The target was the glycine cleavage system protein GcvH from Aliiroseovarius sp.

Target sequence: MTTYYSEEHEWITVEGDTATLGITQHAADQLGEIVFVEQRDQGDEFEKGEEIGVIESVKAASEIYAPLDCEVIEVNGTLEETPGALNESPEGDAWIYKIKLNDLSQLDDLMDLDGYKALIG

Starting minibinder sequence: SPPVKTEKELIWVYEDLMKAILAHVERKNPGNSKRENNAAARRVLRLIINDDEFKEVIELYRYGRISEEELRRRVRRVQERIEAEVDQ

In silico complex, binder last:
């Protein structure tokens, strides 16, 4: 399993042609207290760069973008009841989607952890 | 006197508020898609959070000046006022 990062502060952990997707701890920290997560539905398909969800905090809203072409295969239902889990464990228990990857070559456009650390300073 | 509530201890207020707003929006708009209702609910939430009465009530609760039951009553009043304005 390998974890990749986008410039929009999403992470994906890839296993075969599927992945788990969420936001980074950095993104969650910048948003502050998260109160609502707008999630798409199982079976929805997205192209790289499309909005795939919205996170609403007390201070602001932030879009979630598809880091690559994908299909939603599972939605984390606990975020509907407990959106604050994203502040506590955004890179663990508070994953947002499980996705099917349509073009694995698109992983070449994403960063590893060291690249992401350089991006956020 | 009781300790000042942390930001984490106040999250349930916003979560309960959002659930209530969404239920209202869904009830008033039976033909809307889920995404349309979510967008409408997010707009109402933002209006409530920025409302001066809401800000006062949340601070009174944060500092232990009102009970949870009084908080719920006053938040509901703000919510109903703002929802009525939006529903026009």
């Amino acid at each position: 399993m390998t974890t990749y990062y986008s410039e929009e502060h999403e992470w994906i952990t890839v296993e075969g042609d599927t992945a788990t997707l969420g936001i980074t701890q950095h993104a969650a920290d910048q948003l502050g207290e998260i109160v609502f997560v707008e999630q798409r539905d199982q079976g929805d398909e997205f192209e790289k760069g499309e909005e795939i969800g919205v996170i609403e905090s007390v201070k602001a809203a932030s879009e979630i973008y598809a880091p690559l072409d994908c299909e939603v295969i599972e939605v984390n239902g606990t975020l509907e009841e407990t959106p604050g889990a994203l502040n506590e464990s955004p890179e663990g228990d508070a994953w947002i989607y499980k996705i099917k990857l349509n073009d694995l070559s698109q992983l070449d456009d994403l960063m590893d952890l060291d690249g992401y650390k350089a991006l956020i300073g | 006197s009781p300790p000042v509530k942390t930001e984490k201890e106040l999250i349930w207020v916003y979560e309960d508020l959002m659930k209530a707003i969404l239920a209202h929006v869904e009830r008033k708009n039976p033909g809307n898609s889920k995404r349309e209702n979510n967008a409408a609910a997010r707009r109402v939430l933002r209006l409530i959070i920025n409302d001066d009465e809401f800000k006062e009530v949340i601070e009174l609760y944060r500092y232990g000046r009102i009970s949870e039951e009084e908080l719920r009553r006053r938040v509901r009043r703000v919510q109903e006022r703002i929802e009525a304005e939006v529903d026009q």

All structures and effects on binding described here came from computer prediction, not laboratory measurement.

Our model suggested that E15V enhanced recognition of the target. Glu15, in the binder's first helix, had rested against the target's Pro83 and hydrogen-bonded to the backbone of Gly84. Valine gave up that bond but packed against both Pro83 and Val35, a nonpolar pair that probably suited it better than a carboxylate. This variant became the parent sequence.

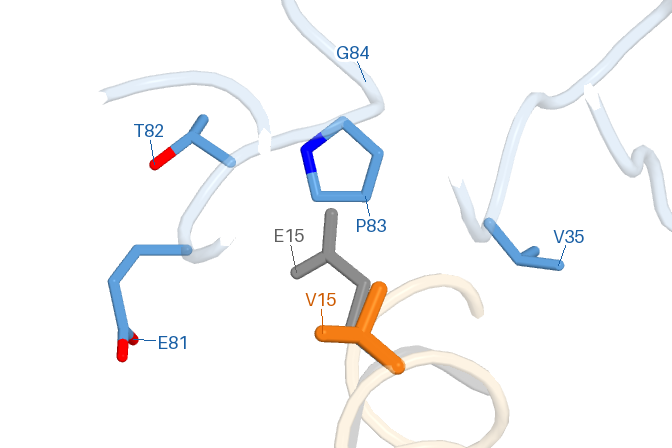
E15V near the target's Val35, Pro83 and Gly84, with the old side chain gray, the new one orange and target residues blue. Only one of the repeated predictions is pictured each time, with dashes for its possible hydrogen bonds; the text goes by what most predictions agree on, which may be fewer bonds.

Predicted affinity for M18Y was severely compromised. The binder's Met18, one helical turn along, had lain against the target's Phe36, and with tyrosine there the model could not place the binder reliably. A rigid ring may not have fitted where flexible methionine did. Met18 was retained.

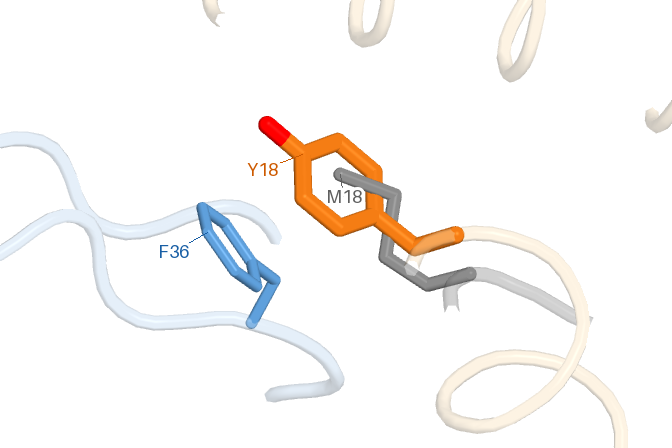
M18Y beside the target's Phe36.

For M18W/K19R, the computed result was much weaker binding. The parent sequence had Met18 against the target's Phe36 and Lys19 in a salt bridge with its Glu81, whereas the variant had no dependable binding geometry. Arginine preserved the charge, so the bulky tryptophan was the likelier culprit, though the replacements were not separated. Both were dropped.

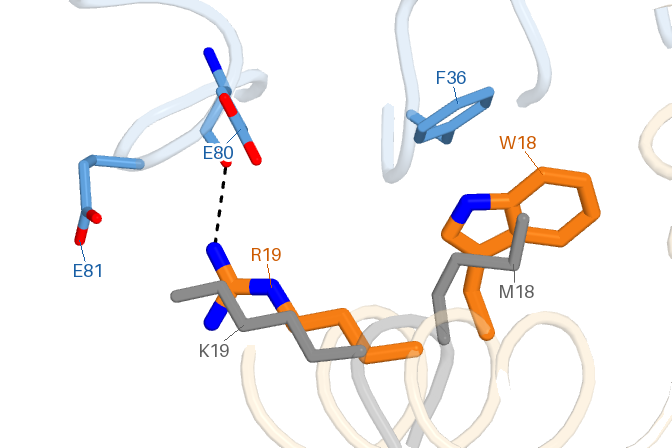
M18W/K19R near the target's Phe36, Glu80 and Glu81.

The I11V variant's predicted engagement with the target intensified. Isoleucine and valine at this first-helix position both leaned on the target's Glu33, so the contacts did not explain the benefit of removing one carbon. Val11 joined the parent sequence.

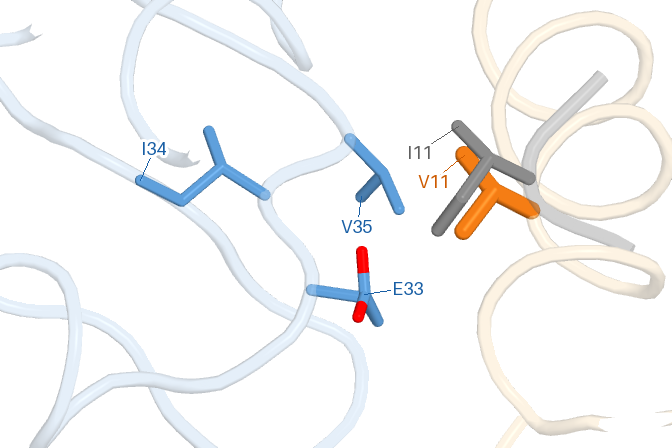
I11V near the target's Glu33, Ile34 and Val35.

The model suggested that A41G strongly hindered recognition. Ala41, in the binder's second helix, had made no stable target contact, and glycine only grazed the target's Phe36. Elsewhere, the binder's Asn38 gained a hydrogen bond to the target's Gln39 backbone, and its Leu45 reached Val35. However, its Arg42 left Phe36, and its Arg46 lost a salt bridge to Glu56 and a hydrogen bond to the Ser57 backbone. The helix seemed to have settled less favorably in this sequence, and alanine stayed.

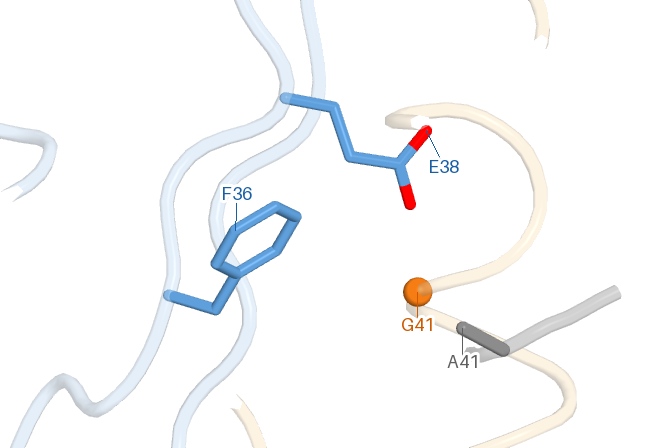
A41G near the target's Phe36 and Glu38.

Predicted affinity for N32L was essentially unaltered. Position 32 lay in a binder loop, where neither asparagine nor leucine touched the target consistently, so the added hydrophobic surface presumably had no partner. The replacement was not kept.

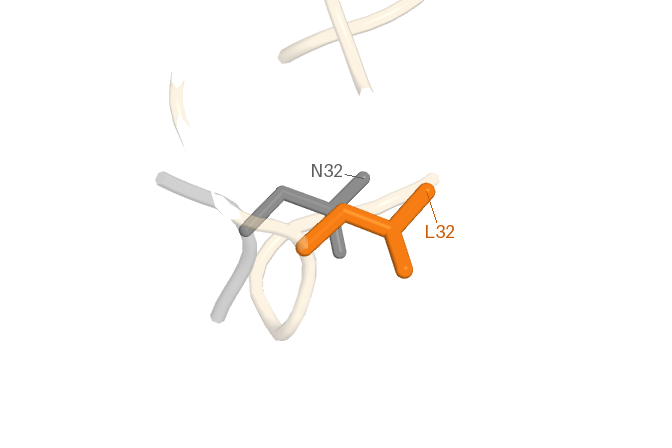
N32L, with no target residue close enough to draw.

Tighter binding was computed for N37Y. Asn37, in the binder's second helix, had lacked a stable partner, but tyrosine reached the target's Phe36 and hydrogen-bonded to its Glu80. The binder's Lys34 also packed against the target's Asp41, its Asn38 bonded to the Gln39 backbone, and its Ala41 met Phe36. Meanwhile the binder's Arg35 moved away from the similarly charged target Arg40, and its Arg42 left Phe36 and Val54. The new ring plausibly anchored this rearrangement, and it was carried forward.

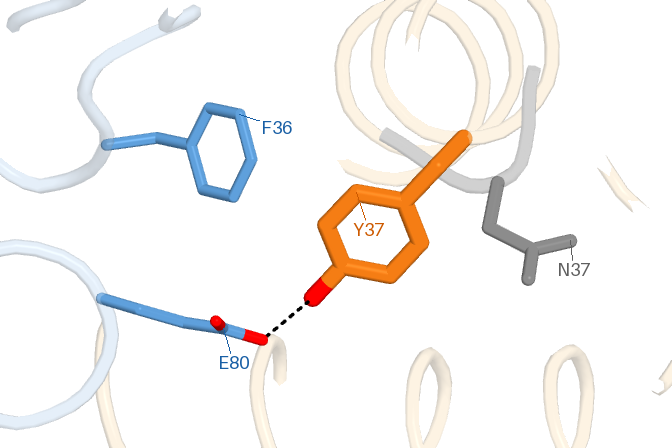
N37Y near the target's Phe36 and Glu80, with the old binder laid onto the new pose.

The Y37M variant's modelled engagement faded sharply. Methionine kept neither of tyrosine's partners on the target, Phe36 and Glu80, and the hydrogen bond to the target's Gln39 backbone passed from the binder's Asn38 to its Lys34. Hydrophobicity alone was apparently not enough at this position, so Tyr37 remained.

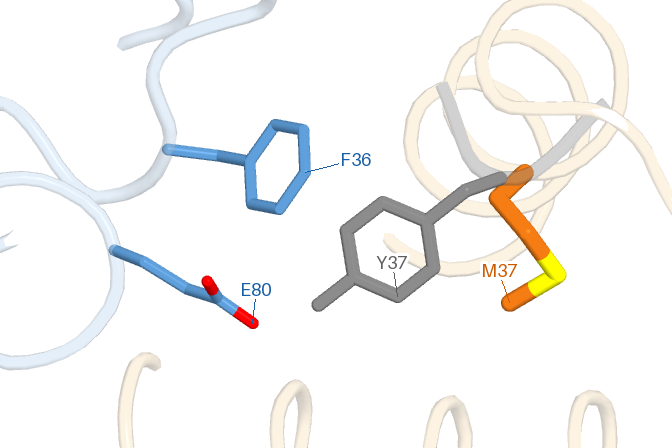
Y37M near the target's Phe36 and Glu80.

Our model indicated that V15I/A41G enhanced recognition. The binder's Ile15 covered the target's Val35 and Pro83 as valine had, perhaps more fully, while Gly41 reduced alanine's packing on the target's Phe36 to a glancing touch. Glycine had been costly earlier, but the binder now carried Tyr37 and Ile15, so its effect may have depended on context. Neither replacement could be credited alone, and both entered the parent sequence.

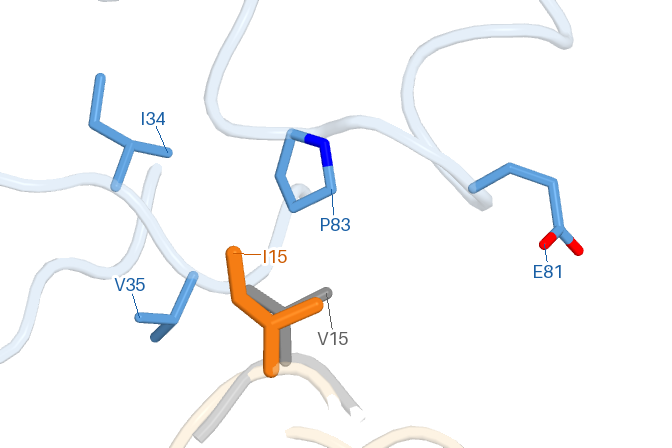
V15I near the target's Ile34, Val35, Glu81 and Pro83.

Expected affinity for L22A fell steeply. Leu22, a turn beyond Met18 in the binder's first helix, had also pressed against the target's Phe36, and the alanine variant yielded no trustworthy complex. A methyl group was probably too short to cover the ring, and leucine was kept.

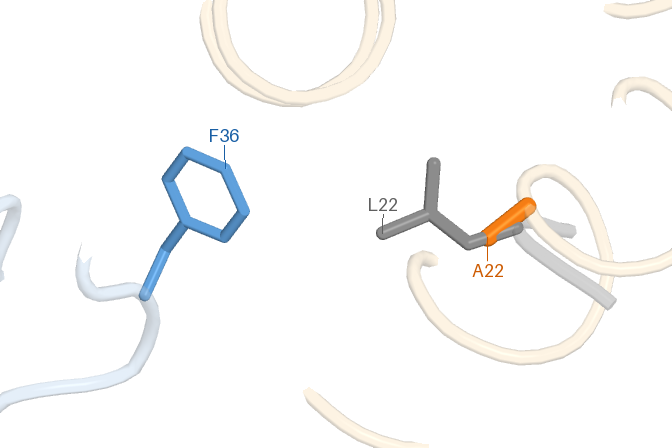
L22A beside the target's Phe36.

Computed binding for V11I was about the same. Restoring the binder's original isoleucine preserved the contact with the target's Glu33 and added one with Val35. Valine's earlier advantage thus did not reappear in this background, but the extra contact brought no clear gain either, and Val11 stayed.

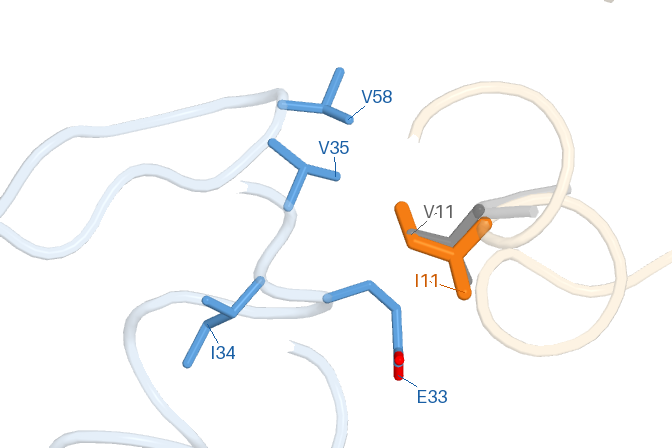
V11I near the target's Glu33, Val35 and Val58.

The Y37F variant's engagement likely remained steady, according to the model. Phenylalanine lost tyrosine's hydrogen bond to the target's Glu80 but still packed against both Glu80 and Phe36. Set beside the methionine result, this implied that the aromatic ring mattered more than the hydroxyl. The parent sequence kept tyrosine.

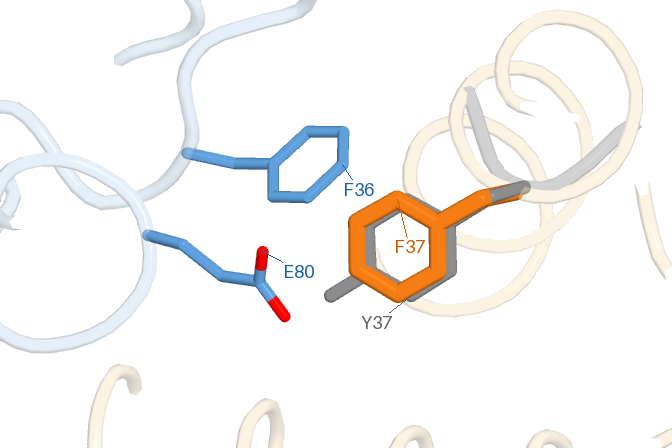
Y37F near the target's Phe36 and Glu80.

The model suggested that A40V did not appreciably affect recognition. Although position 40 lay in the binder's second helix among interface residues, neither alanine nor valine made lasting contact with the target. The replacement was set aside.

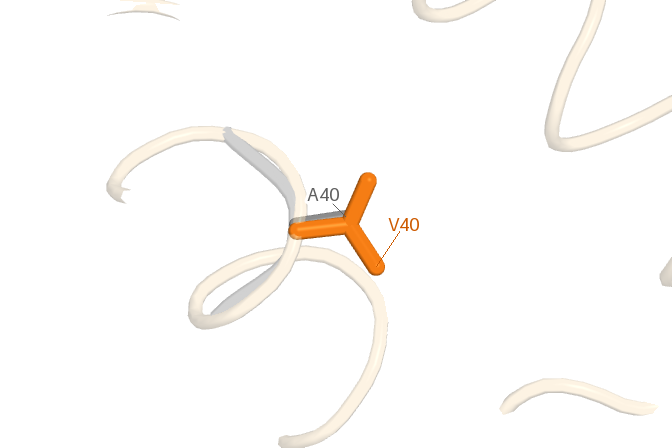
A40V, with no target residue within drawing range.

Predicted affinity for I15Y/L45I was badly compromised. The binder's Tyr15 still touched the target's Val35 and Pro83 and added a hydrogen bond to the Ile34 backbone. In the second helix, Ile45 kept leucine's contact with Val35 and added the target's Glu56. The binder's Glu7 also gained packing on Glu33 and Val58, but its Lys19 lost the salt bridge to Glu81 and its Leu22 left Phe36. The large tyrosine may have displaced the first helix, although L45I could also have contributed. Neither was adopted.

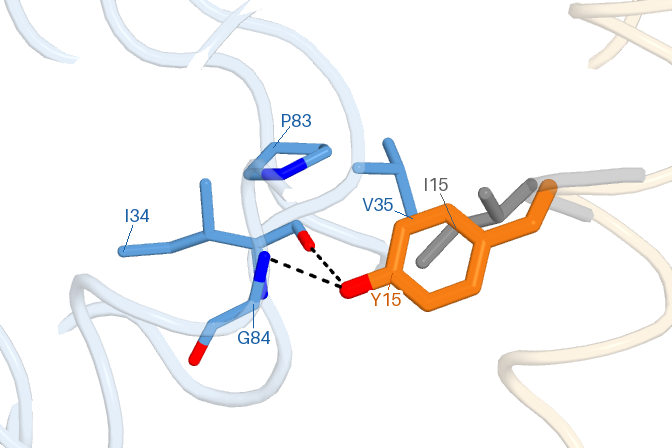
I15Y near the target's Ile34, Val35, Pro83 and Gly84.

Far weaker binding was computed for E7R/R42F. The binder's Glu7 had only brushed the target's Glu33, whereas its Arg42 had formed a salt bridge with the target's Glu38. The variant could not be positioned with any certainty. Removing that charge pair seemed the likelier cause, but neither replacement was tried alone, and both were discarded.

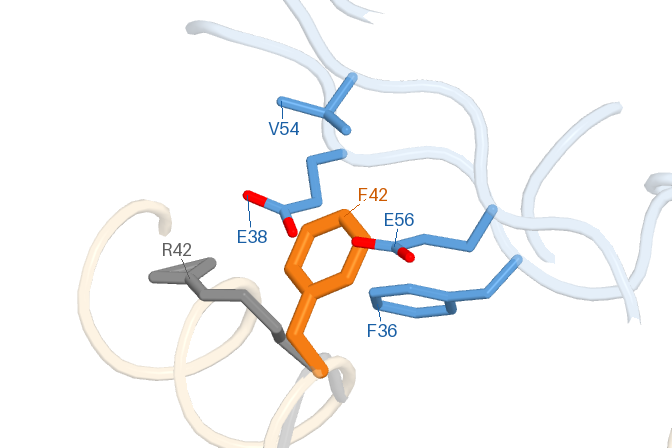
R42F near the target's Phe36, Glu38, Val54 and Glu56, with the variant laid onto the earlier design's pose.

The K8R variant's predicted engagement held steady. Like lysine, arginine at this spot early in the binder's first helix lay against the target's Glu33 and formed a salt bridge with its Glu88. Either positive side chain evidently served, and Lys8 was retained.

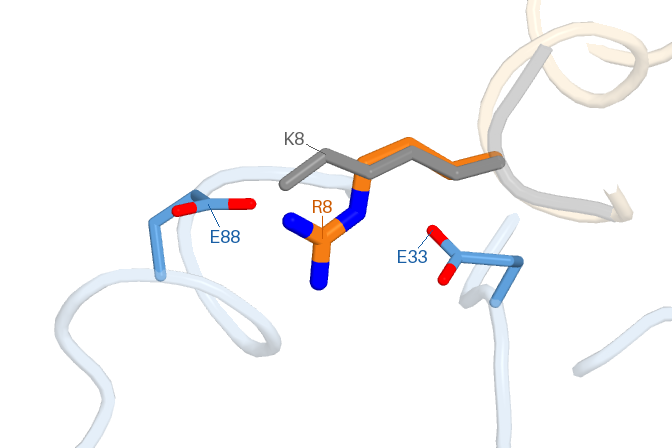
K8R near the target's Glu33 and Glu88.

Our model suggested that I15E/G41A greatly hindered recognition. Both replacements restored starting residues, yet no reliable complex emerged to compare with Ile15's packing on the target's Val35 and Pro83 or Gly41's light touch on its Phe36. A charge on that nonpolar patch was probably unfavorable, consistent with E15V, but alanine's share remained unknown. The parent sequence was unchanged.

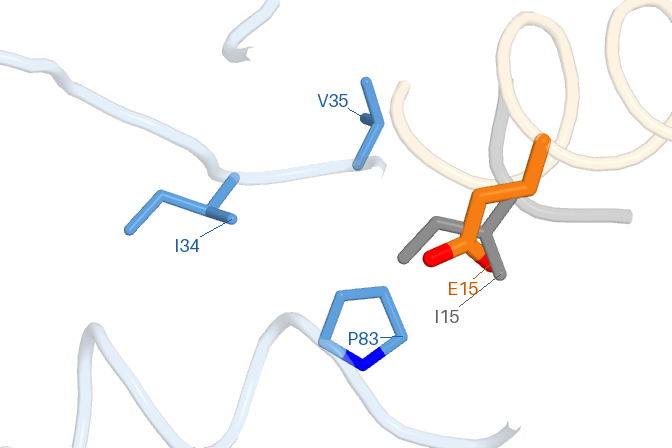
I15E near the target's Ile34, Val35 and Pro83.

Modelled affinity for E7M was effectively unaltered. Near the start of the binder's first helix, methionine packed against the target's Glu33 and Val58, where glutamate had only skimmed Glu33. These peripheral contacts apparently added little, and the replacement was not kept.

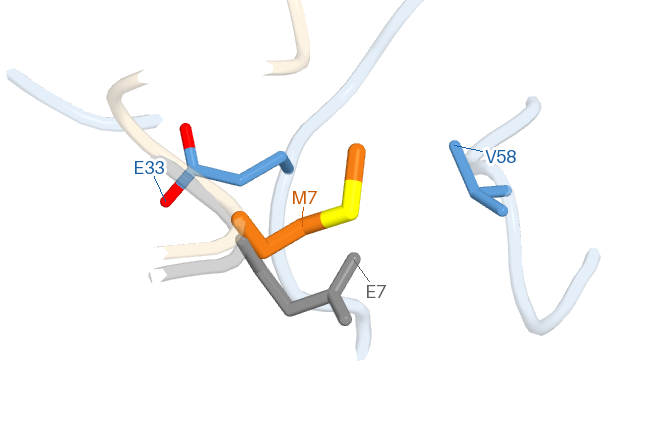
E7M near the target's Glu33 and Val58.

The best design overall carried I11V/E15I/N37Y/A41G. It was predicted to bind far better than the starting sequence, with a confidently modelled interface.

Final sequence: SPPVKTEKELVWVYIDLMKAILAHVERKNPGNSKREYNAAGRRVLRLIINDDEFKEVIELYRYGRISEEELRRRVRRVQERIEAEVDQ

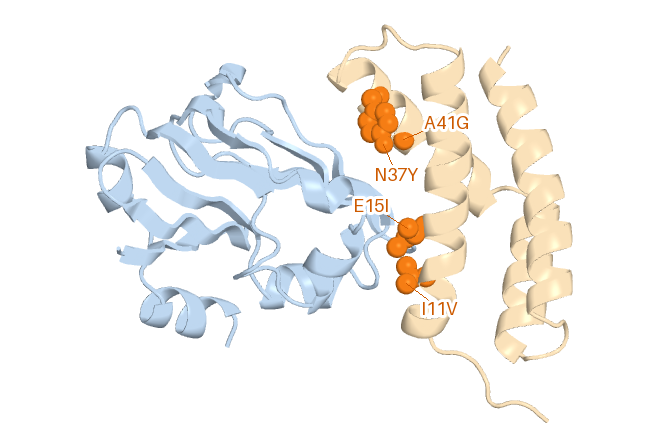
The final complex, with the target pale blue, the binder pale orange and side chains differing from the start as orange spheres.

Above all, the predictions favored enclosing the target's Phe36 with the binder's Met18, Leu22 and an aromatic ring, tyrosine or phenylalanine, at position 37. On the target's Val35 and Pro83, they favored a branched aliphatic residue, valine or isoleucine, at binder position 15. The binder's Tyr14 and Leu45 also covered Val35, while position 11 accepted valine or isoleucine beside the target's Glu33.

Around this nonpolar core, the best design paired positive side chains with the target's glutamates: Lys8 (or arginine) with Glu88, Lys19 with Glu81, and Arg42 with Glu38. Binder positions 32 and 40 were indifferent to the replacements tried, as was position 7 to methionine.

The predictions argued against large aromatics at binder position 18, alanine at 22, methionine at 37 and glutamate at 15. Tyrosine at 15 and loss of Arg42 also looked risky, though each was tried only alongside another replacement. Glycine at 41 was favored only in company with Ile15 and Tyr37, and was not a change to make on its own.